Substitutions in a minibinder directed at a MucR family transcriptional regulator

The target is a bacterial MucR family transcriptional regulator.

Target sequence: MTEDQSSLIELAAGIVASYVEHNSVTAADLPELIKNTYAALAKLGEPAEAVPAEAAPIPAISIRKSVTPDFIVCLEDGKRFKSLKRHLMASFDMTPAQYRAKWGLPPDYPMVAPNYAEQRSKLAKNMRLGKKPSAPAAKPTRKKSV

Starting binder sequence: QKLNKKSVKDLTPEEVEEIFQINDEFYDIMEIIAEASGKPPKENPAYKRIRKKYEKKFPGWEERHDELDALIDELAKQ

The two are predicted to dock like this:
């Protein structure tokens, strides 16, 4: 017990000494660095569910609730989108890979709402239905090949 | 100019799908470039060049895409 504590103190001192050889540490910061190094070493000797003290970003909605069949809620701002990729690049200048990394999302986390392709198809059908067949229209498809 | 003043509600299904394809293609290209550089998409010099190319080939495509997404949102409210 006492021998173990003395060994941890010596190990912490060695780690801190190596650290300050390559890094700037003020004398005011040195006691806290030693204390934190010792505490980290002491935790390694215990079976612990160590919770990182790093500040995780707080999502606008829970990750589990962010995906629905018709839309995905952006964790950055809480807004609903059918495709996140465009929004992330336009508003936050980040890629899907960067977004997944930031929020700890699985690689298969969708960037497109599951029903978006169907919604796009339904929209095209509604365009045709919303246009009366008898109404003369400009020939919008005239530029398409026959 | 060439900007089509036609309402997006007057587009054919094929024109609607083309606008979605243009948007998908543009952002897929931007994603590839950003991943290759490891930088935010807009920091790559190619971003402005490719965006300008798409706007020249497909005038107003972003605005039309936004209008189509708004119509999807309206249908989803039913």

All structures and outcomes below are predictions from a structural model, and none has been verified by measurement.

Step 1 applies L11→I, E35→Y and L75→F to the starting binder. L11 grazes target M127, E35 grazes target T95 and A97, and L75 rests against target L123 and N126. Introducing the three gives no appreciable shift in predicted binding, and they are not kept. The binder repositions, and F75 extends its contacts to target K131, K132 and P133, but binder H65 loses its hydrogen bond to target R86. Gains and losses may cancel.

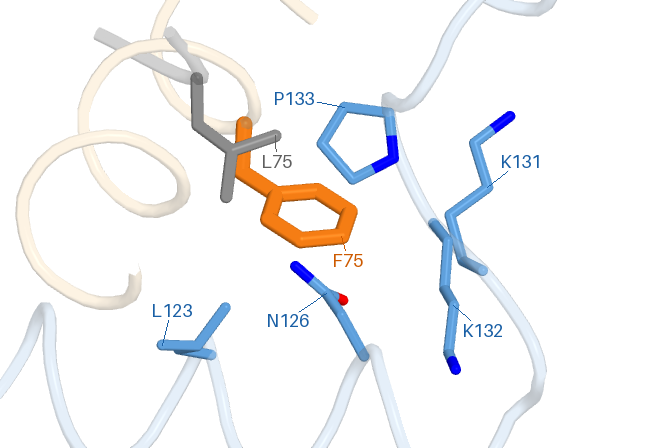
L75→F with target L123, N126, K131, K132 and P133, showing the old side chain in gray, the new one in orange and target residues in blue. Dashes in these pictures mark polar contacts in a single prediction; the discussion ignores those that don't recur across predictions.

Step 2 makes V16→L and A34→T in helix 1, where V16 contacts target M127 and A34 only brushes target T95. Predicted binding holds, and the starting design remains the running best. The larger L16 also reaches target L123 and A124, and T34 settles against T95. The pose shifts, however, and binder K42 loses contacts with target A90 and D93, possibly offsetting the added packing.

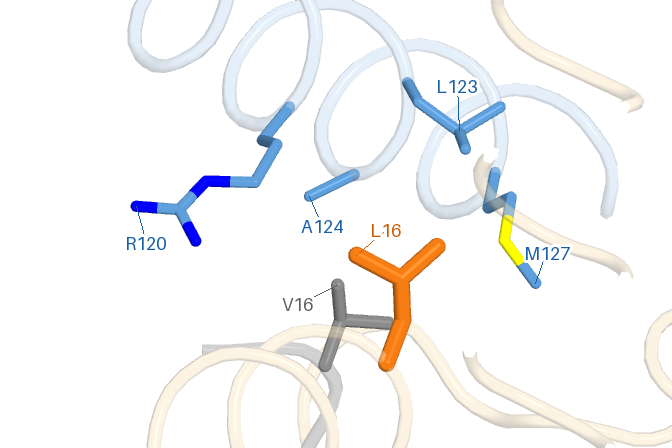
V16→L with target R120, L123, A124 and M127.

Step 3 combines K9→L and F20→T. Loop residue K9 lightly touches target M127, while F20 in helix 1 lies against target R120 and L123. In this binder, the pair is a predicted setback for binding and is dropped. L9 meets M127 and T20 hydrogen-bonds to R120, but position 20 no longer reaches L123, and binder D24 loses its salt bridge to R120. A small polar side chain probably replaces the broad ring poorly.

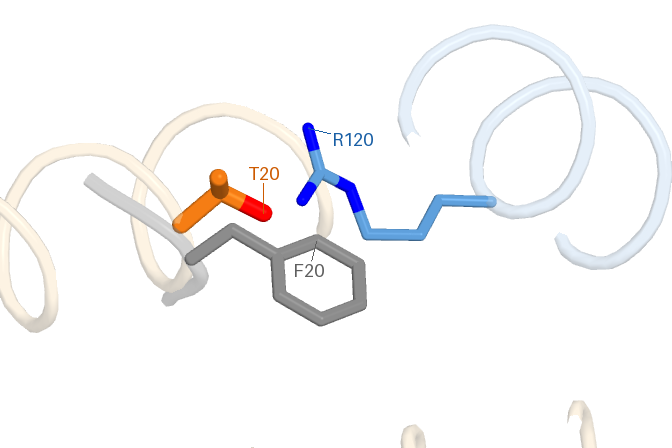
F20→T with target R120.

Step 4 introduces E31→P, L68→I and D69→S. E31 forms a salt bridge with target K85 and contacts M89 and P96. In helix 3, L68 touches target L123, and D69 touches target K82 and hydrogen-bonds to Y116. The predicted outcome is a large decline in binding, and the set is discarded. The variant cannot be placed reliably, so its contacts are unknown. Proline, lacking a backbone amide hydrogen, may disrupt helix 1, though its effect is not isolated.

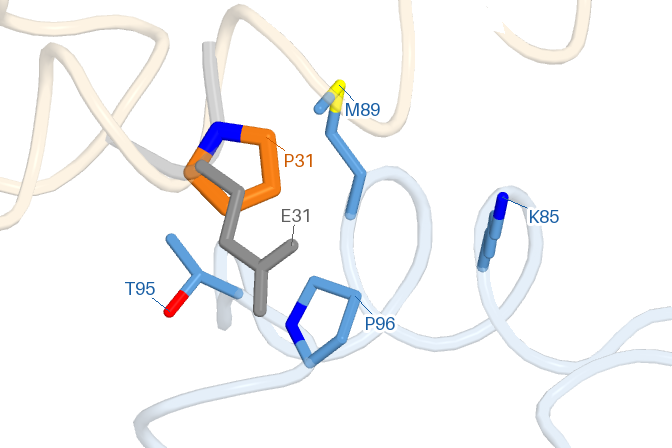
E31→P with target K85, M89, T95 and P96.

Step 5 makes E62→D and A70→E in helix 3. E62 only skims target R86, and A70 has no consistent target contact. The substitutions enhance predicted affinity, and both enter the running best. D62 engages R86 through a salt bridge and a backbone hydrogen bond, while binder H65 and D69 gain contacts with target Y116. The shorter acid plausibly fits the arginine better, although E70, which finds no partner, could contribute indirectly.

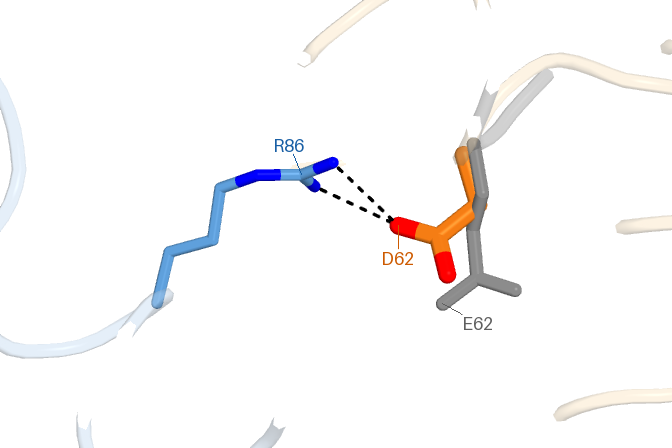
E62→D with target R86.

Step 6 combines E14→Y, E31→Q and I72→W. E14 and E31 form salt bridges with target R128 and K85, respectively, and I72 sits among target K82, Q119, R120 and L123. Modelled association is strongly disfavored relative to the running best, which stands. Y14 leaves R128, and Q31 trades its salt bridge for a hydrogen bond. W72 adds contact with target Y116, while binder H65 and D69 lose their hydrogen bonds to it. Crowding by tryptophan and weaker charge pairing may both contribute.

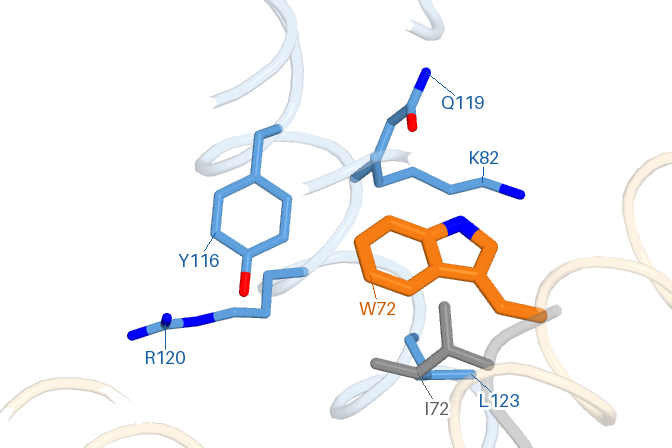
I72→W with target K82, Y116, Q119, R120 and L123.

Step 7 makes L11→I, D24→E and M30→K. D24 pairs with target R120, while L11 and M30 have only marginal contact with target M127 and M89, respectively. Introducing the set yields a decline in predicted binding, so it is dropped. E24 retains the salt bridge and K30 hydrogen-bonds to the M89 backbone, but binder K42 releases target A90 and binder H65 loses its hydrogen bond to target R86. Accommodating the new side chains may pull the binder out of register.

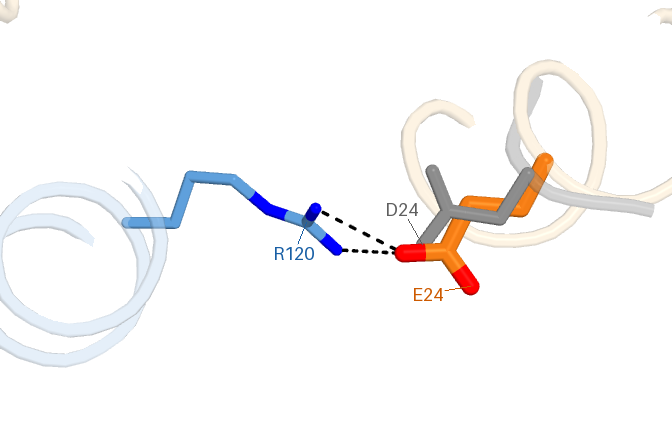
D24→E with target R120.

Step 8 makes E15→A and F20→L in helix 1. E15 has no lasting target contact, and F20 lies against target R120. Predicted binding worsens, and neither is kept. L20 still touches R120, but the binder moves and its D69 and I72 come away from target K82. Together with step 3, this suggests that the aromatic ring helps set the pose in a way that hydrophobic character alone does not.

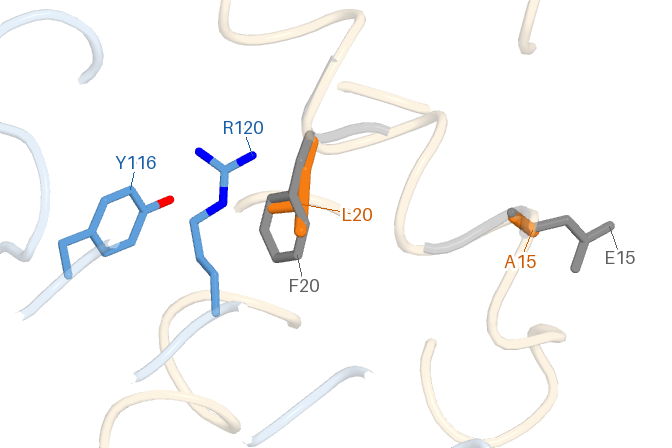
F20→L and E15→A with target Y116 and R120.

Step 9 combines L11→R, F20→L and K42→N. L11 grazes target M127, F20 contacts target R120, and loop residue K42 holds target A90 and D93 through packing and backbone hydrogen bonds. In this binder, the combination is a large setback for predicted binding and is discarded. N42 retains D93 but not A90, and the shifted binder also loses contacts with target R128. A looser loop may compound the loss of the ring, though a role for R11 cannot be excluded.

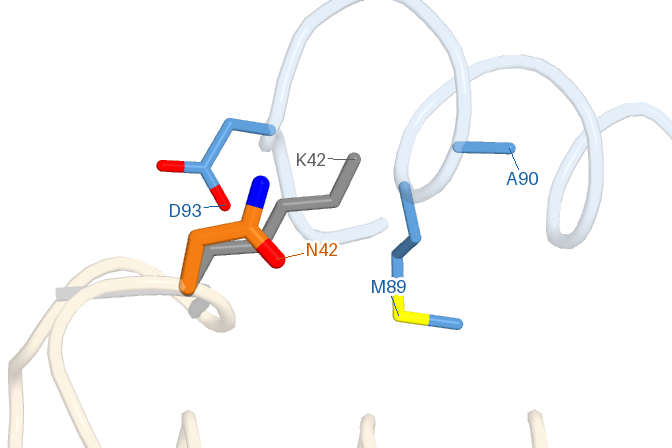
K42→N with target M89, A90 and D93.

Step 10 introduces K9→R and H65→N. K9 has no regular partner in the running best, whereas H65 in helix 3 hydrogen-bonds to target R86 and Y116. The computed outcome for binding is essentially no change, and the pair is not adopted. R9 just reaches target P133. N65 loses the hydrogen bond to R86 but still lies against it and bonds to Y116, so the amide apparently covers much of the histidine's role.

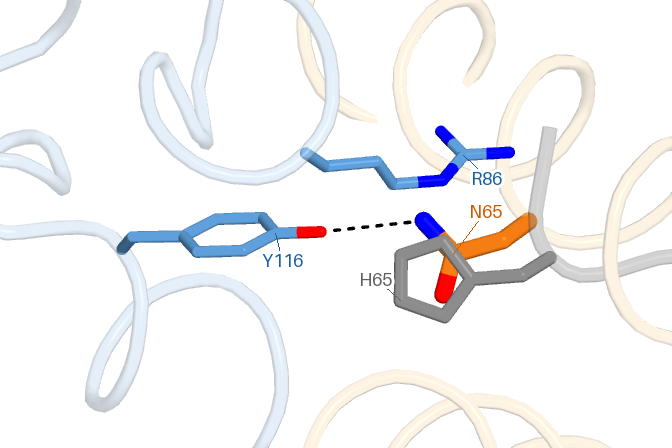
H65→N with target R86 and Y116.

Step 11 makes K2→Y, E14→Y and P40→K. K2 has no stable target contact, E14 pairs with target R128, and loop residue P40 touches target D93. The substitutions are neutral with respect to predicted affinity and are not carried forward. The pose shifts, with K40 still against D93 and neither tyrosine engaging the target. The E14 salt bridge thus appears dispensable, which points to positions 31 and 72 as likelier sources of the decline in step 6.

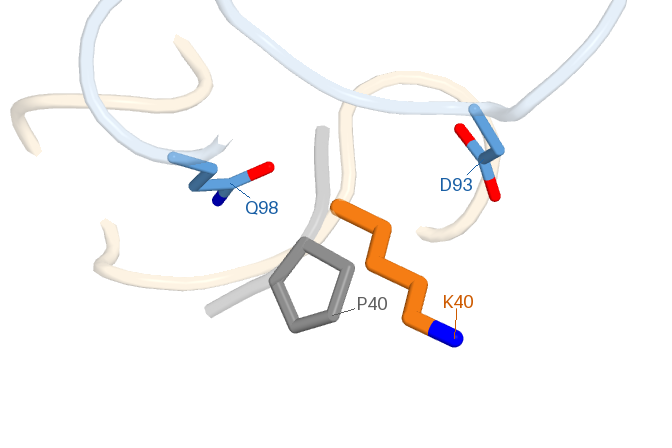
P40→K with target D93 and Q98.

Step 12 combines D28→Q, P40→H and I72→K. D28 forms a salt bridge with target K85, P40 touches target D93, and I72 contacts target K82, Q119, R120 and L123. Predicted association is heavily disfavored relative to the running best, which is retained. H40 gains a hydrogen bond to the D93 backbone, but Q28 scarcely reaches K85, and K72 keeps only K82. Removing an acid and placing a positive charge among basic target residues are both plausible costs.

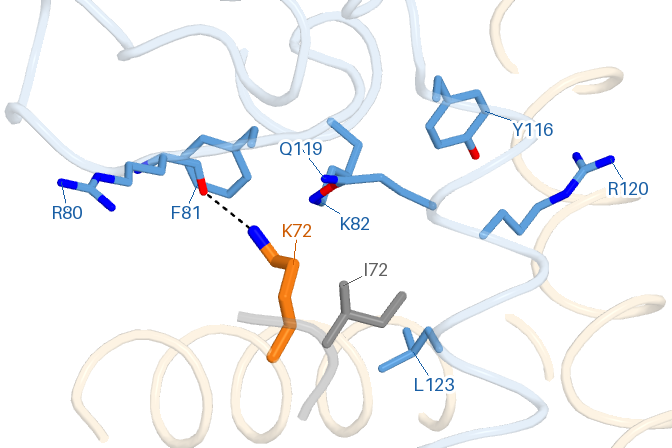
I72→K with target K82, Y116, Q119, R120 and L123.

Step 13 makes K9→R in the N-terminal loop and I32→K in helix 1, where neither original residue steadily contacts the target. Introducing them produces no real shift in predicted binding, and the running best is unchanged. R9 rests against target P133, and K32 finds no partner. The added contact is probably too peripheral to matter.

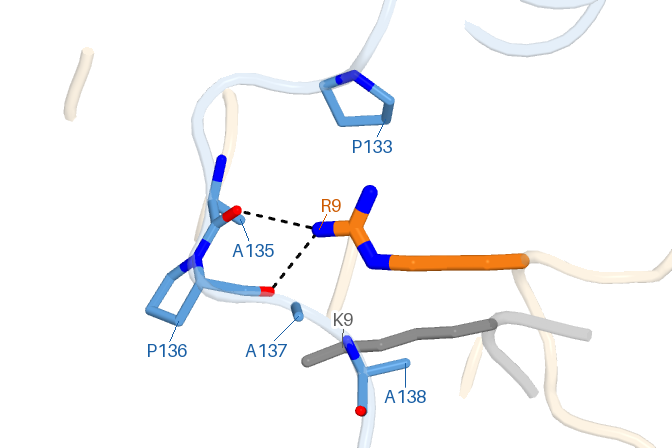
K9→R with target P133, A135, P136, A137 and A138.

Step 14 introduces P13→A, E35→T and D73→E. P13 contacts target M127 and R128, E35 brushes target T95 and A97, and D73 forms a salt bridge with target K82. Modelled binding worsens, and the set is dropped. A13 preserves the proline's contacts, T35 has none, and E73 touches K82 without pairing with its charge. In the shifted pose, binder D28 and E31 also lose their salt bridges to target K85. The lost ion pairs are a likely cause.

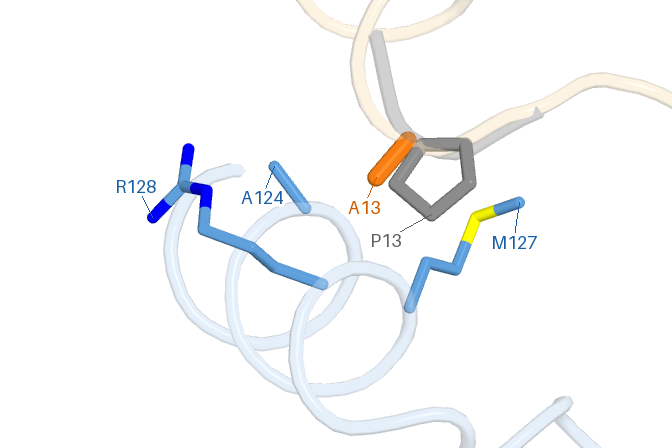
P13→A with target A124, M127 and R128.

Step 15 combines K9→R, Y47→W and H65→N. Neither K9 nor Y47, in helix 2, has a persistent target contact, while H65 hydrogen-bonds to target R86 and Y116. In this binder, the combination is a predicted improvement for binding and becomes the running best. W47 reaches target M89 and A90, N65 behaves as in step 10, and R9 grazes target M127. Only Y47→W distinguishes this variant from that of step 10, so the gain in this background traces to tryptophan, probably because its larger ring reaches the nonpolar patch.

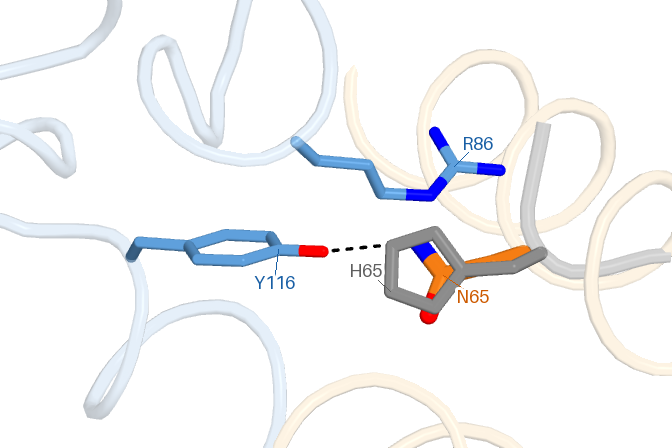
H65→N with target R86 and Y116.

Step 16 makes D10→N, P13→A and L75→Q. D10 has no regular partner, P13 contacts target M127 and R128, and L75 now only skims target L123. The predicted outcome for binding is no clear change, and the set is not adopted. N10 brushes target K132, A13 exchanges M127 for target A124, and Q75 lies against target K122 and L123 while hydrogen-bonding to N126. As in step 1, extra contacts at position 75 bring no evident benefit.

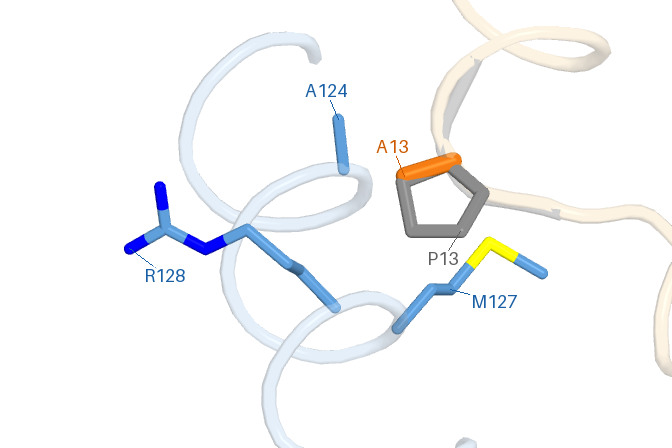
P13→A with target A124, M127 and R128.

Step 17 makes F20→D and D28→E in helix 1, where F20 lies against target R120 and D28 pairs with target K85. The substitutions reduce predicted affinity and are discarded. D20 forms a salt bridge with R120, but binder D24 loses its own, and E28 no longer holds K85. The new acid seems merely to displace an existing partner at the cost of the ring, and the longer acid at position 28 may be poorly aligned.

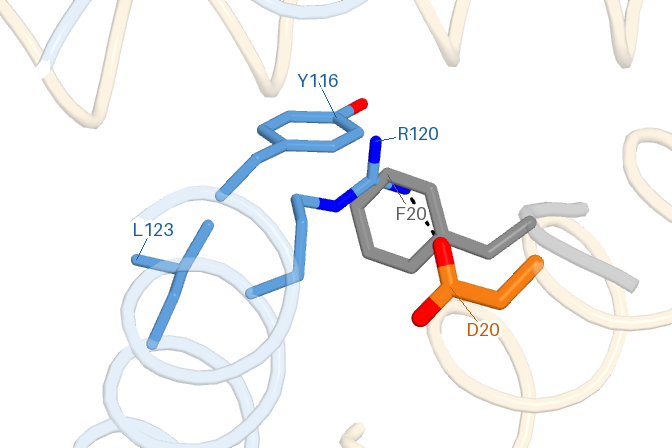
F20→D with target Y116, R120 and L123.

Step 18 combines E35→L, P41→A and D73→P. E35 touches target T95, loop residue P41 fits against target M89, D93 and T95, and D73 pairs with target K82. Computed association is strongly disfavored relative to the running best, which stands. No dependable placement emerges, so contacts cannot explain the result. A proline in helix 3 that also removes an acid, and a more flexible loop without P41, are both possible causes.

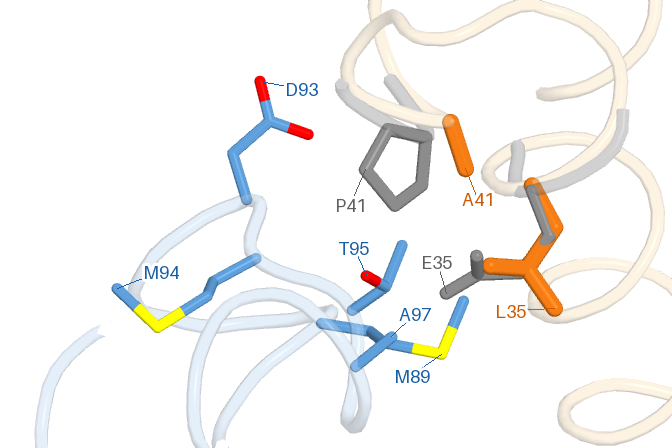
E35→L and P41→A, overlaid on the earlier design's pose, with target M89, D93, M94, T95 and A97.

Step 19 introduces K5→R, P13→A and N23→S. K5 has no sustained target contact, P13 touches target M127 and R128, and N23 in helix 1 hydrogen-bonds to target R86. Introducing the three gives an improvement in predicted binding, and all are kept. R5 has no partner, A13 lies against target A124 and R128, and the smaller S23 preserves the bond to R86. These modest differences do not clearly explain the gain, and no substitution can be credited alone.

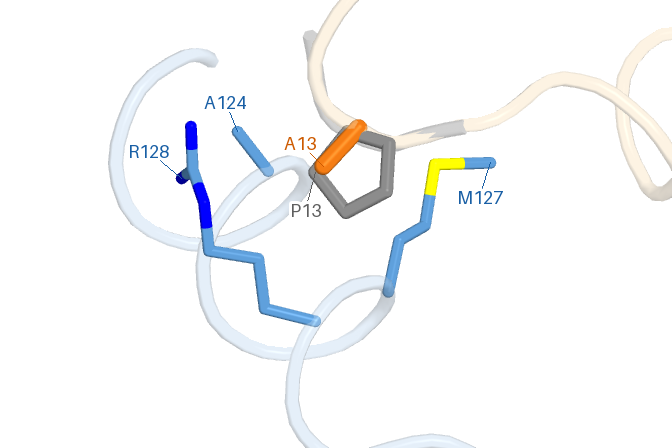
P13→A with target A124, M127 and R128.

The step 19 variant is the best design overall and is predicted to bind far better than the start, with a confidently modelled interface. It carries E62→D and A70→E from step 5, K9→R, Y47→W and H65→N from step 15, and K5→R, P13→A and N23→S from step 19.

Final binder sequence: QKLNRKSVRDLTAEEVEEIFQISDEFYDIMEIIAEASGKPPKENPAWKRIRKKYEKKFPGWDERNDELDELIDELAKQ

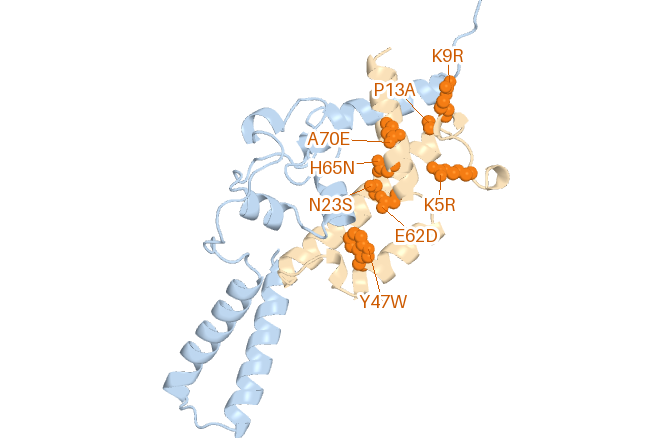
The final complex, with the target in pale blue, the binder in pale orange and side chains that differ from the start as orange spheres.

The predictions favor a binder that meets this target's basic surface with well-placed acids. In helix 1, D24 pairs with target R120, D28 and E31 with target K85, and E17 with target R128. In helix 3, D62, D66 and D69 surround target R86, and D73 pairs with target K82. Length appears to matter, since variants with aspartate at positions 24, 28, 62 and 73 fare better than those with glutamate, although each comparison includes other substitutions. Compact polar residues at binder positions 23 and 65 supply hydrogen bonds to target R86 and Y116, respectively.

The favored nonpolar contacts are a phenylalanine at position 20 against target R120, an isoleucine at 72 against target Q119, R120 and L123, and a tryptophan at 47 that joins binder Y27 at target M89. Binder P41 and K42 hold the loop against the target around A90 and D93. The predictions argue against replacing F20 with smaller residues, placing bulk or positive charge at 72, removing the acids that face target K85, altering P41 or K42, and putting proline at helical positions 31 or 73. Extra contacts at the margins, such as positions 9 and 75, offer little predicted benefit.